# Tuning a nanobody against ThiS

ThiS is a small sulfur carrier protein of bacterial thiamine biosynthesis.

Target sequence: MNHALPPDPPRATVTLGGEPHPLLPGDTLAALLQRLGHAPEAVATAVNGAFVARALRDSHVLRDGDQVHCFKPIVGG

Starting nanobody: QVQLQESGGGLVQSGGSLRLSCAASRNISDISYMGWYRQAPGNQRELVASINSLGRTNYVDSVKGRFTISRDIAENTVYLQMNSLNPEDTAVYYCKGLVWEGDSDVFYWGKGTQVTVSS

Co-folded model of the target and the binder:
């Protein structure tokens, strides 16, 4: 029986800064930001064009192909 | 505009060591994330190691315990110390930096440095 497993899928990525960036399994937006070195209060974020509030980042699981934008918040960082 | 320049690649025998450097054209305190990637012929470019502005590091499993990424802010340089090299580590190694440009993140790549590990 030739029961070869399928090839491993490519590592999941998000679009960040205009190019693909690798995800780790189960990444939330909060986890990605920590890995990128962004202090939570120093950035504002949108995923697929929708703002994600700081308090919701820990529960926002990122998926392959998500478009993540990080930008400086208006006033007060 | 940021320019990243890798150096330190070369030919080394299996079991040997190399230290790669990625020099930045501006203060690396402005670079919130730096990653080393590698690309072997016929493969996609893959992450090897990364370090953020707080000094937190991440490594892929194949290099854990053998490679160390570090930053030297005074020298504007990020390093990749590679020990216990084997032929599977042969690749062009690239550094990638993330910089805030105005209101958004922008990634920059170096041009790469060849690492060849012979048996």
């Amino acid at each position: 029986m030739n029961h070869a497993l399928p090839p491993d899928p490519p590592r999941a990525t998000v679009t960040l800064g205009g190019e693909p960036h690798p995800l780790l399994p189960g990444d939330t937006l909060a986890a990605l930001l920590q890995r990128l070195g962004h202090a939570p209060e120093a950035v504002a974020t949108a995923v697929n064009g929708a703002f994600v509030a700081r308090a919701l980042r820990d529960s926002h699981v990122l998926r392959d192909g998500d478009q993540v934008h990080c930008f400086k918040p208006i006033v007060g960082g | 505009q940021v320019q990243l320049q890798e150096s330190g690649g070369g030919l080394v025998q299996s079991g040997g060591s190399l230290r790669l450097s990625c020099a930045a054209s501006r203060n690396i305190s402005d670079i919130s994330y730096m990653g080393w990637y590698r690309q072997a012929p016929g493969n996609q470019r893959e992450l090897v190691a990364s370090i953020n502005s707080l000094g937190r590091t991440n490594y892929v499993d194949s290099v854990k315990g053998r490679f160390t990424i570090s930053r030297d802010i005074a020298e504007n340089t990020v390093y990749l110390q590679m020990n216990s090299l084997n032929p599977e580590d042969t690749a062009v190694y690239y550094c990638k930096g993330l910089v805030w440009e105005g209101d958004s993140d922008v990634f920059y790549w170096g041009k790469g440095t060849q690492v060849t590990v012979s048996s």

The site on ThiS spans the strand and loop residues from Leu16 to His21, a helix and loop from Gln34 to His38, Ala42 and Val43, and the stretch from Cys70 to Lys72. Numbering runs sequentially along each chain and follows no antibody scheme.

All structures here are generated by a model, and their binding effects are predictions, not measurements. Each trial applies substitutions to the baseline, the best nanobody so far.

## Trial 1: K96W and D103L

In the binder's CDR3, Lys96 grazes target Glu19, Pro20 and His21, while Asp103 brushes target Cys70, Phe71 and Lys72. Replacing both lowers predicted affinity, and no reliable pose emerges. Swapping charges for hydrophobic groups near charged target residues may be the problem, though either substitution could be responsible.

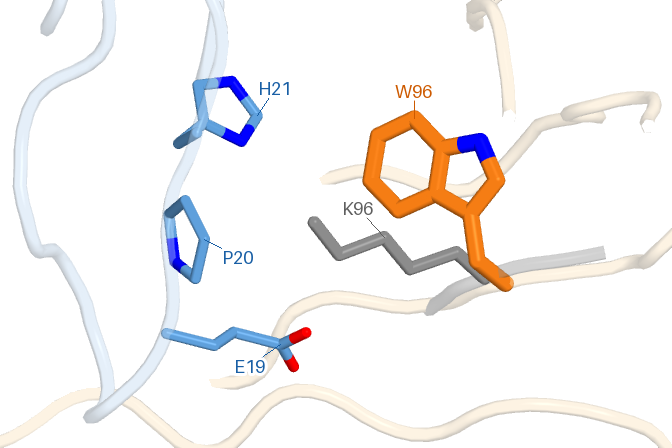
K96W beside target Glu19, Pro20 and His21, with the variant overlaid on the earlier pose, the old side chain gray, the new one orange and target residues blue. Dashes in these pictures mark polar contacts in a single prediction; the text counts only contacts that most of the models share.

## Trial 2: L98G

Leu98, in CDR3, rests against target Leu36. Glycine here is expected to hurt, and the model cannot place the variant with confidence. Removing the side chain probably costs hydrophobic contact and loosens the loop.

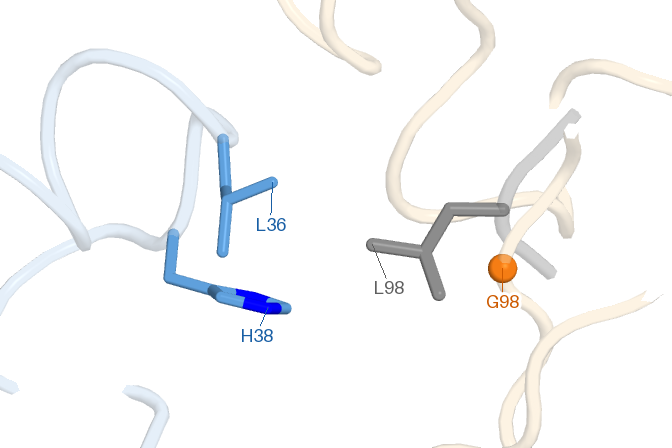
L98G with target Leu36 and His38.

## Trial 3: F107K

The CDR3 ring of Phe107 lies against target Leu16, Glu19 and His21. With lysine, predicted binding is weaker and the pose is uncertain. Although lysine could in principle pair with Glu19, this patch seems to prefer a broad nonpolar surface.

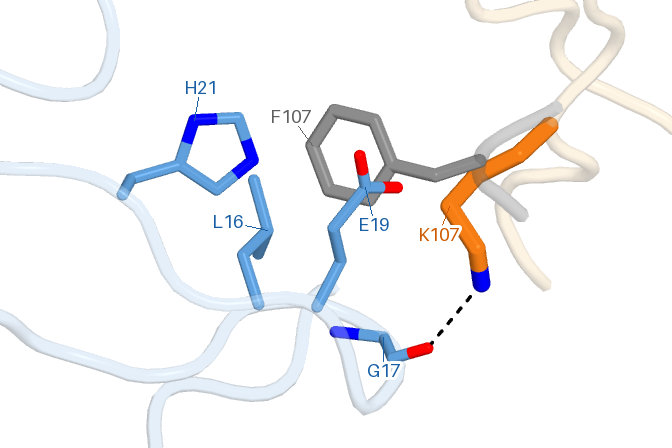
F107K with target Leu16, Gly17, Glu19 and His21.

## Trial 4: G102N and S104F

These CDR3 positions sit at the edge of the interface, with Gly102 just reaching target Lys72 and Ser104 just reaching target Cys70. The pair comes out ahead in the prediction and joins the baseline. Neither new residue holds a steady target contact, so the contacts do not explain the gain.

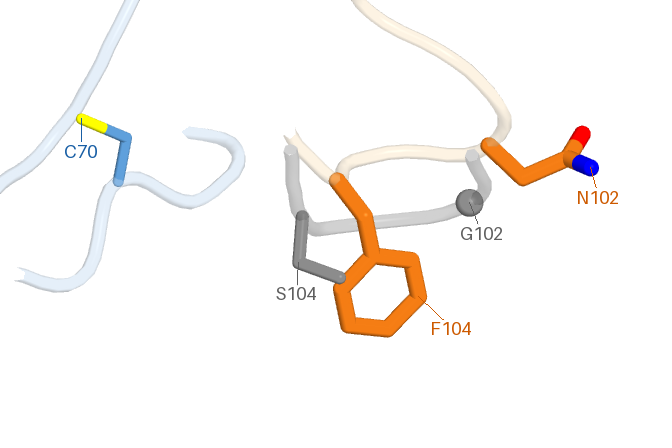
S104F and G102N with target Cys70.

## Trial 5: Y33L, S53R, N58Y and D105N

Tyr33 in CDR1 leans on target His21 and Leu36. In CDR2, Ser53 skims target Gly37, and Asn58 meets target Leu24 and Arg35. Asp105 in CDR3 hydrogen-bonds to target His38. Predicted affinity is far lower with all four replaced, and no dependable pose is found. Losing the ring at 33 or the acid at 105 could each contribute.

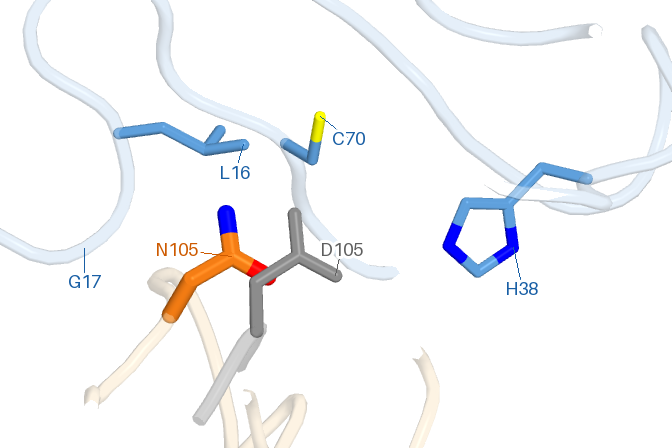
D105N with target Leu16, Gly17, His38 and Cys70.

## Trial 6: M34A, S53A, D105E and V106R

Met34 in CDR1 and Val106 in CDR3 have no lasting target contact. Ser53 lies at the fringe of target Gly37, and Asp105 bonds to and presses on target His38. This set is expected to help greatly, and all four substitutions carry forward.

Glu105 keeps the His38 contacts and also packs against target Cys70, with a hydrogen bond between their backbones. Ala53 settles on Gly37 and forms a backbone hydrogen bond with target Leu36. Arg106 only brushes target Gly17, and Ala34 makes no steady contact.

Elsewhere, binder Asn52 gains a bond to the backbone of target Arg35 and contact with Leu36, while binder Leu54 reaches Gly37. Binder Ser32 lets go of Leu36 and Gly37, and framework Leu47 leaves target Pro22. Glutamate's extra reach and a closer CDR2 fit are plausible causes, but no single substitution can take the credit.

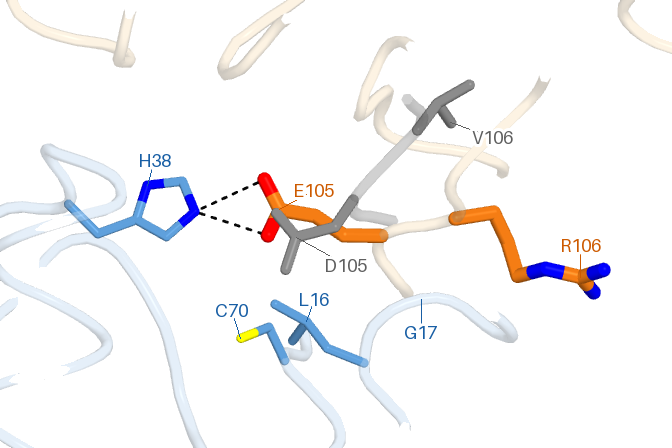
D105E and V106R with target Leu16, Gly17, His38 and Cys70.

## Trial 7: S32G

Ser32 in CDR1 now makes only glancing contact with target His38. Glycine gives stronger predicted binding and enters the baseline. It has no steady target contact, so any benefit is probably indirect, perhaps through greater backbone freedom next to Tyr33.

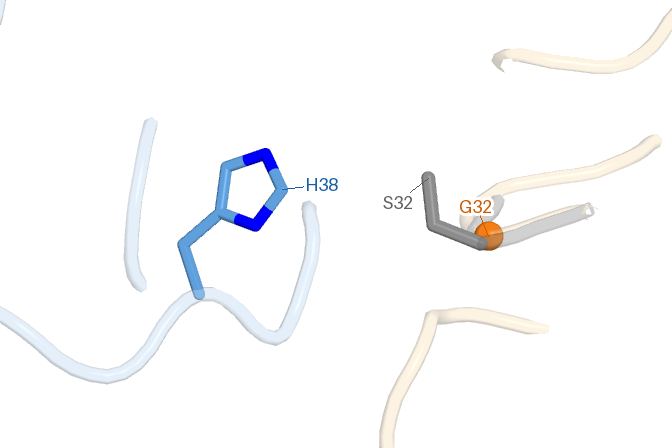
S32G with target His38.

## Trial 8: N102T, D103F, R106N and F107Y

Asn102 and Arg106 lightly touch target Lys72 and Gly17, respectively, and Asp103 shares a backbone hydrogen bond with Lys72. Phe107 covers target Leu16, Gly17 and Glu19, and its backbone bonds to that of Gly17. The variant comes out far behind in the prediction.

Most contacts survive, and Tyr107 adds a hydrogen bond to target His21 while no longer packing on Gly17. Such modest changes do not account for the drop, but they show that an added bond is no guarantee of improvement.

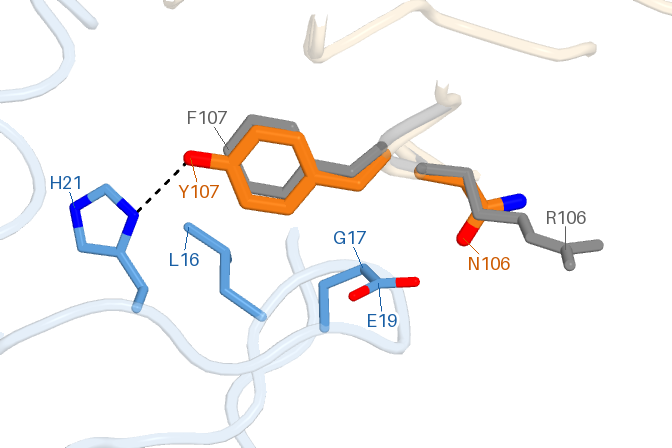
F107Y and R106N with target Leu16, Gly17, Glu19 and His21.

## Trial 9: F104W and F107A

In this baseline, Phe104 rests on target Phe71, while Phe107 spans target Leu16, Gly17 and Glu19. Enlarging one and trimming the other is expected to hurt.

Trp104 extends to target His69. Ala107 keeps the backbone bond and its neighbors Gly17 and Glu19, but cannot reach Leu16. Binder Lys96 trades target Glu19 for a bond to His21, and binder Asp103 packs against target Lys72. The lost hydrophobic cover on Leu16 may outweigh the additions.

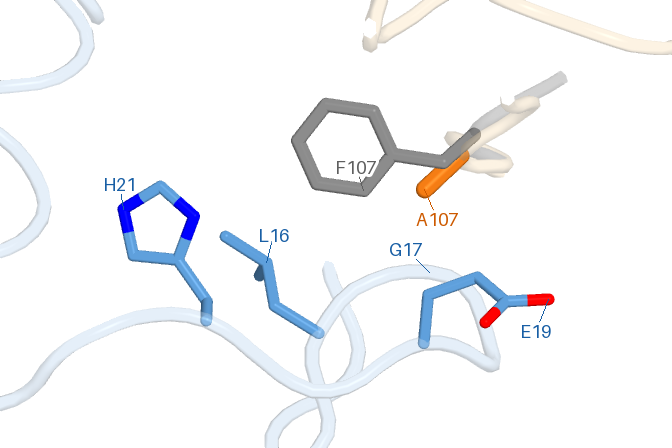
F107A with target Leu16, Gly17, Glu19 and His21.

## Trial 10: L98G and F104V

Leu98 now only skirts target Gly17, Leu36 and His38, and Phe104 sits against target Phe71. Shrinking both makes predicted binding much weaker.

Val104 still meets Phe71, but Gly98 has no steady contact. Binder Lys96 again swaps target Glu19 for His21, while binder Glu105 and Phe107 stop packing on target Cys70 and Gly17, respectively. These scattered losses suggest that CDR3 has lost some support.

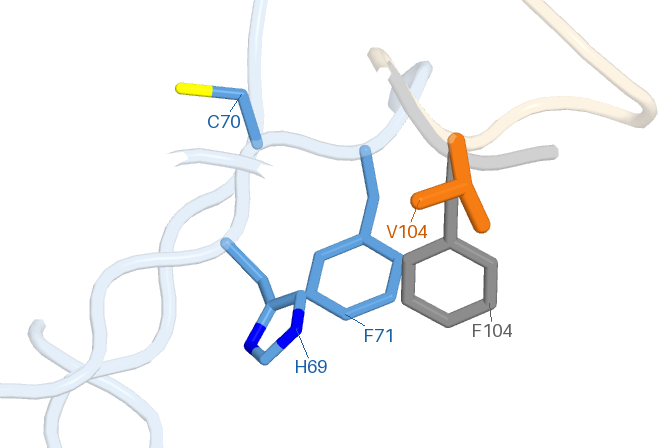
F104V with target His69, Cys70 and Phe71.

## Trial 11: W100Y and F107Q

Trp100 in CDR3 nestles against target Val43, Cys70, Phe71 and Lys72, and Phe107 covers target Leu16, Gly17 and Glu19. Predicted affinity falls sharply, and the model settles on no clear pose. A smaller ring at 100 and a polar amide at 107 probably weaken two hydrophobic anchors at once.

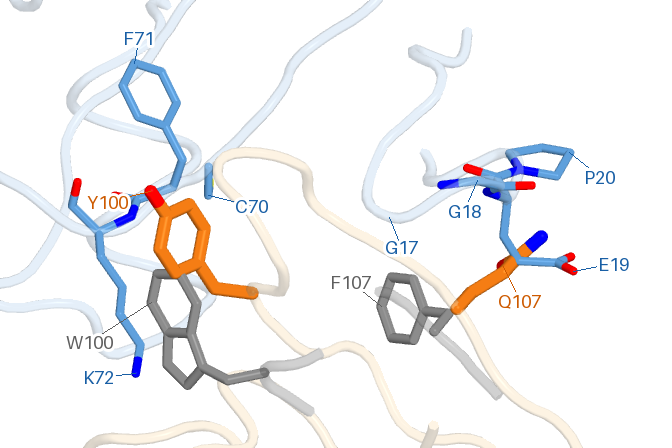
W100Y and F107Q overlaid on the earlier pose, with target Gly17 to Pro20 and Cys70 to Lys72.

## Trial 12: L98T

Leu98 has only marginal contact with target Gly17, Leu36 and His38. Threonine in its place is expected to hurt badly. Thr98 holds no steady contact, and the only gain is binder Asp103 packing against target Lys72. Since glycine also fares worse here, leucine's nonpolar bulk may brace the loop, a role its light contacts would hide.

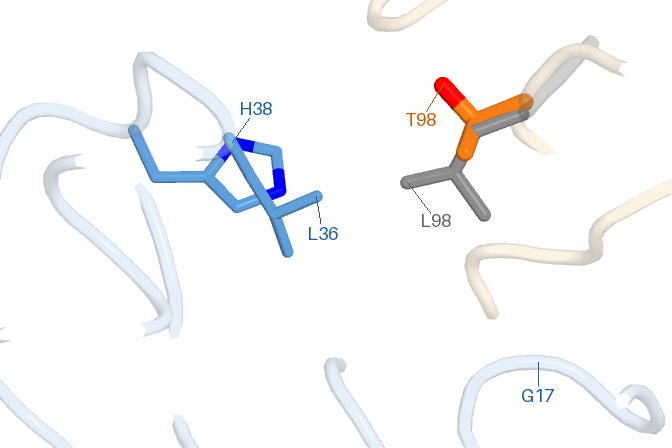
L98T with target Gly17, Leu36 and His38.

## Trial 13: K96N and E105A

Lys96 lies along target Glu19 and hydrogen-bonds to the backbone of target Pro20. Glu105 engages target His38 and Cys70. The double substitution lands far behind in the prediction.

The pose shifts, Asn96 bonds to target His21, and Ala105 retains only the backbone bond to Cys70. Binder Phe107 loses target Gly17 and Glu19. Binder Tyr37, Arg45 and Leu98 find target Pro22, Arg11 and Leu16, respectively, but apparently cannot compensate. The two long, charged side chains may help hold the nanobody in register.

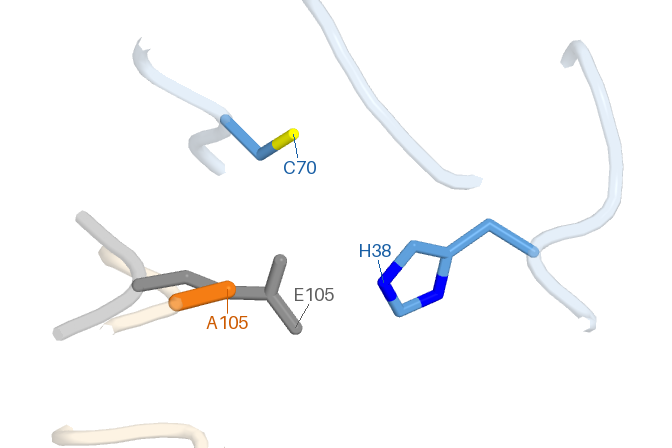
E105A with target His38 and Cys70.

## Trial 14: Y33W, W100F, F104Q and F107K

All four original residues are aromatic: Tyr33 contacts target His21 and Leu36, Trp100 the patch around target Val43 and Cys70, Phe104 target Phe71, and Phe107 the patch at target Leu16. Predicted binding is far weaker, with no trustworthy pose. F107K is already unfavorable alone in the starting design, and the other ring changes may compound it.

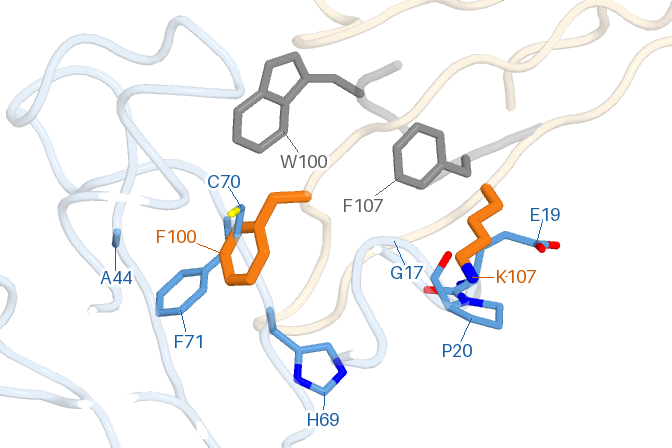
W100F and F107K overlaid on the earlier pose, with target Gly17, Glu19, Pro20, Ala44, His69, Cys70 and Phe71.

## Trial 15: K96R

Lys96 packs against target Glu19 and bonds to the backbone of target Pro20. Arginine preserves the charge, and predicted affinity is lower. Arg96 keeps the Pro20 bond and adds one to target His21, but neither it nor framework Trp109 now packs on Glu19. The slimmer lysine seems to fit this corner better.

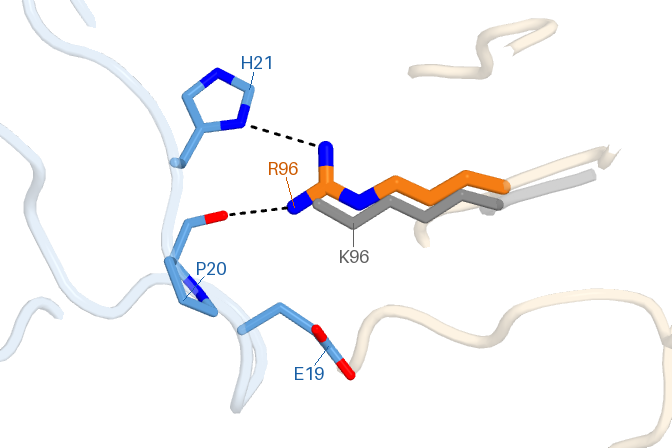
K96R with target Glu19, Pro20 and His21.

## Trial 16: Y33R, A53Q, L98T and D103Q

Tyr33 rests on target His21 and Leu36, and Leu98 grazes target Gly17, Leu36 and His38. Ala53 and Asp103 make backbone bonds to target Leu36 and Lys72, respectively. Together the substitutions are expected to hurt severely.

Both backbone bonds persist. Arg33 exchanges His21 for a bond to His38, Gln53 also reaches His38, and binder Lys96 forms a salt bridge with target Glu19. However, binder Phe107 and Trp109 lose their hydrogen bonds to Gly17 and Glu19, and binder Asn52 leaves target Gly37. L98T, very costly alone and again without steady contact, could explain much of the decline.

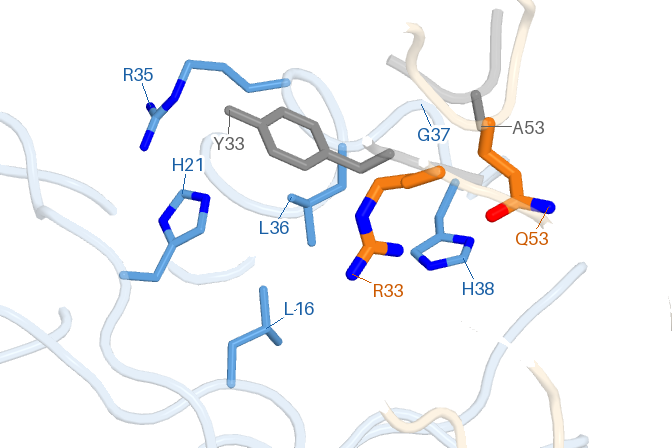
Y33R and A53Q with target Leu16, His21 and Arg35 to His38.

## Trial 17: Y33L and F107S

Tyr33 sits against target His21 and Leu36, and Phe107 against target Leu16, Gly17 and Glu19. Without these rings, predicted affinity is much lower and the pose is unresolved. The smaller replacements probably leave this nonpolar surface poorly covered.

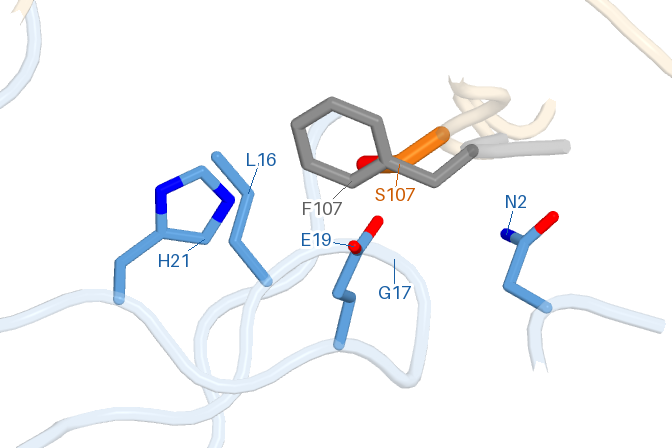
F107S with target Asn2, Leu16, Gly17, Glu19 and His21.

## Trial 18: Y33F, L54Q, D103M and F107E

Alongside Tyr33 on target His21 and Leu36 and Phe107 on the Leu16 patch, this trial changes Leu54, which touches target Gly37, and Asp103, whose backbone bonds to target Lys72. The result trails far behind in the prediction and lacks a convincing pose. An acid at 107 could repel target Glu19, though its effect is not isolated.

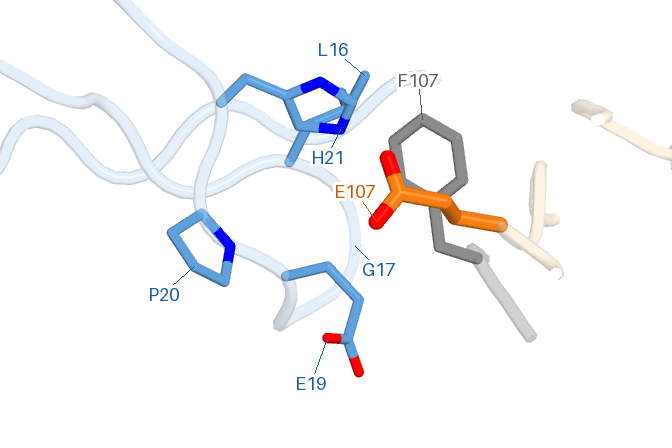
F107E with target Leu16, Gly17, Glu19, Pro20 and His21.

## Trial 19: Y33S, K96H, E105Y and F107Q

Tyr33, Lys96 and Phe107 line the target from Leu16 to His21, with Tyr33 also on Leu36, while Glu105 holds target His38 and Cys70. Replacing them leaves predicted binding much weaker and the placement uncertain. Disrupting packing and polar contacts together probably leaves too little to orient the nanobody.

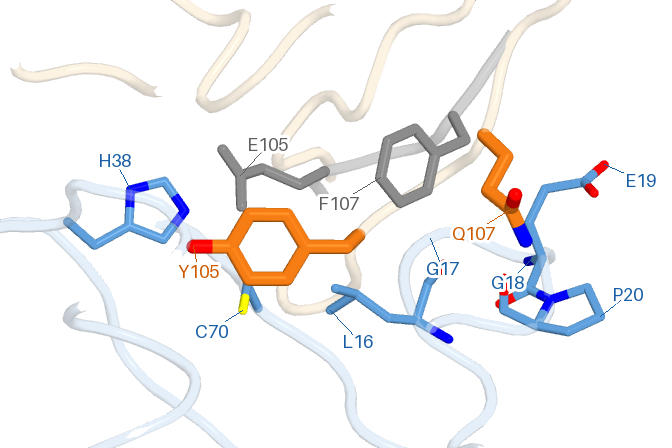
E105Y and F107Q overlaid on the earlier pose, with target Leu16 to Pro20, His38 and Cys70.

## The resulting design

The best design is the baseline from trial 7, carrying S32G, M34A, S53A, G102N, S104F, D105E and V106R. Its predicted affinity is far higher than that of the starting nanobody, and its interface is modelled with confidence.

Final sequence: QVQLQESGGGLVQSGGSLRLSCAASRNISDIGYAGWYRQAPGNQRELVASINALGRTNYVDSVKGRFTISRDIAENTVYLQMNSLNPEDTAVYYCKGLVWENDFERFYWGKGTQVTVSS

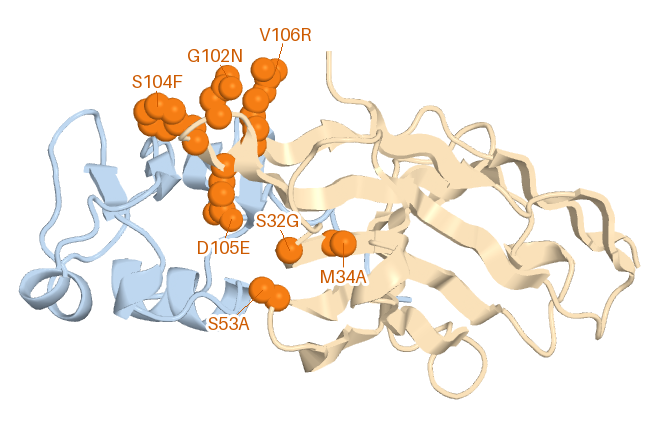
The whole final complex, with ThiS pale blue, the nanobody pale orange and side chains that differ from the start as orange spheres.

## What ThiS wants from a binder

The predictions favor an aromatic framework of contacts: binder Phe107 over target Leu16, Gly17 and Glu19, Trp100 against target Val43 and Cys70 to Lys72, Tyr33 on target His21 and Leu36, and Phe104 on target Phe71. Of these, only Phe107 is tested alone, so the case for the others is less direct. Leu98 appears to need its nonpolar bulk despite touching little.

Among polar contacts, they favor lysine at binder position 96, beside target Glu19 and Pro20, with framework Trp109 also holding Glu19. Glutamate at 105 bridges target His38 and Cys70. Binder Asn52, a small Ala53 and Leu54 fit along the target backbone from Arg35 to Gly37, and glycine is preferred at binder position 32.

The predictions argue against small, polar or charged residues at 107, glycine or threonine at 98, and giving up packing on target Glu19 for a hydrogen bond to His21.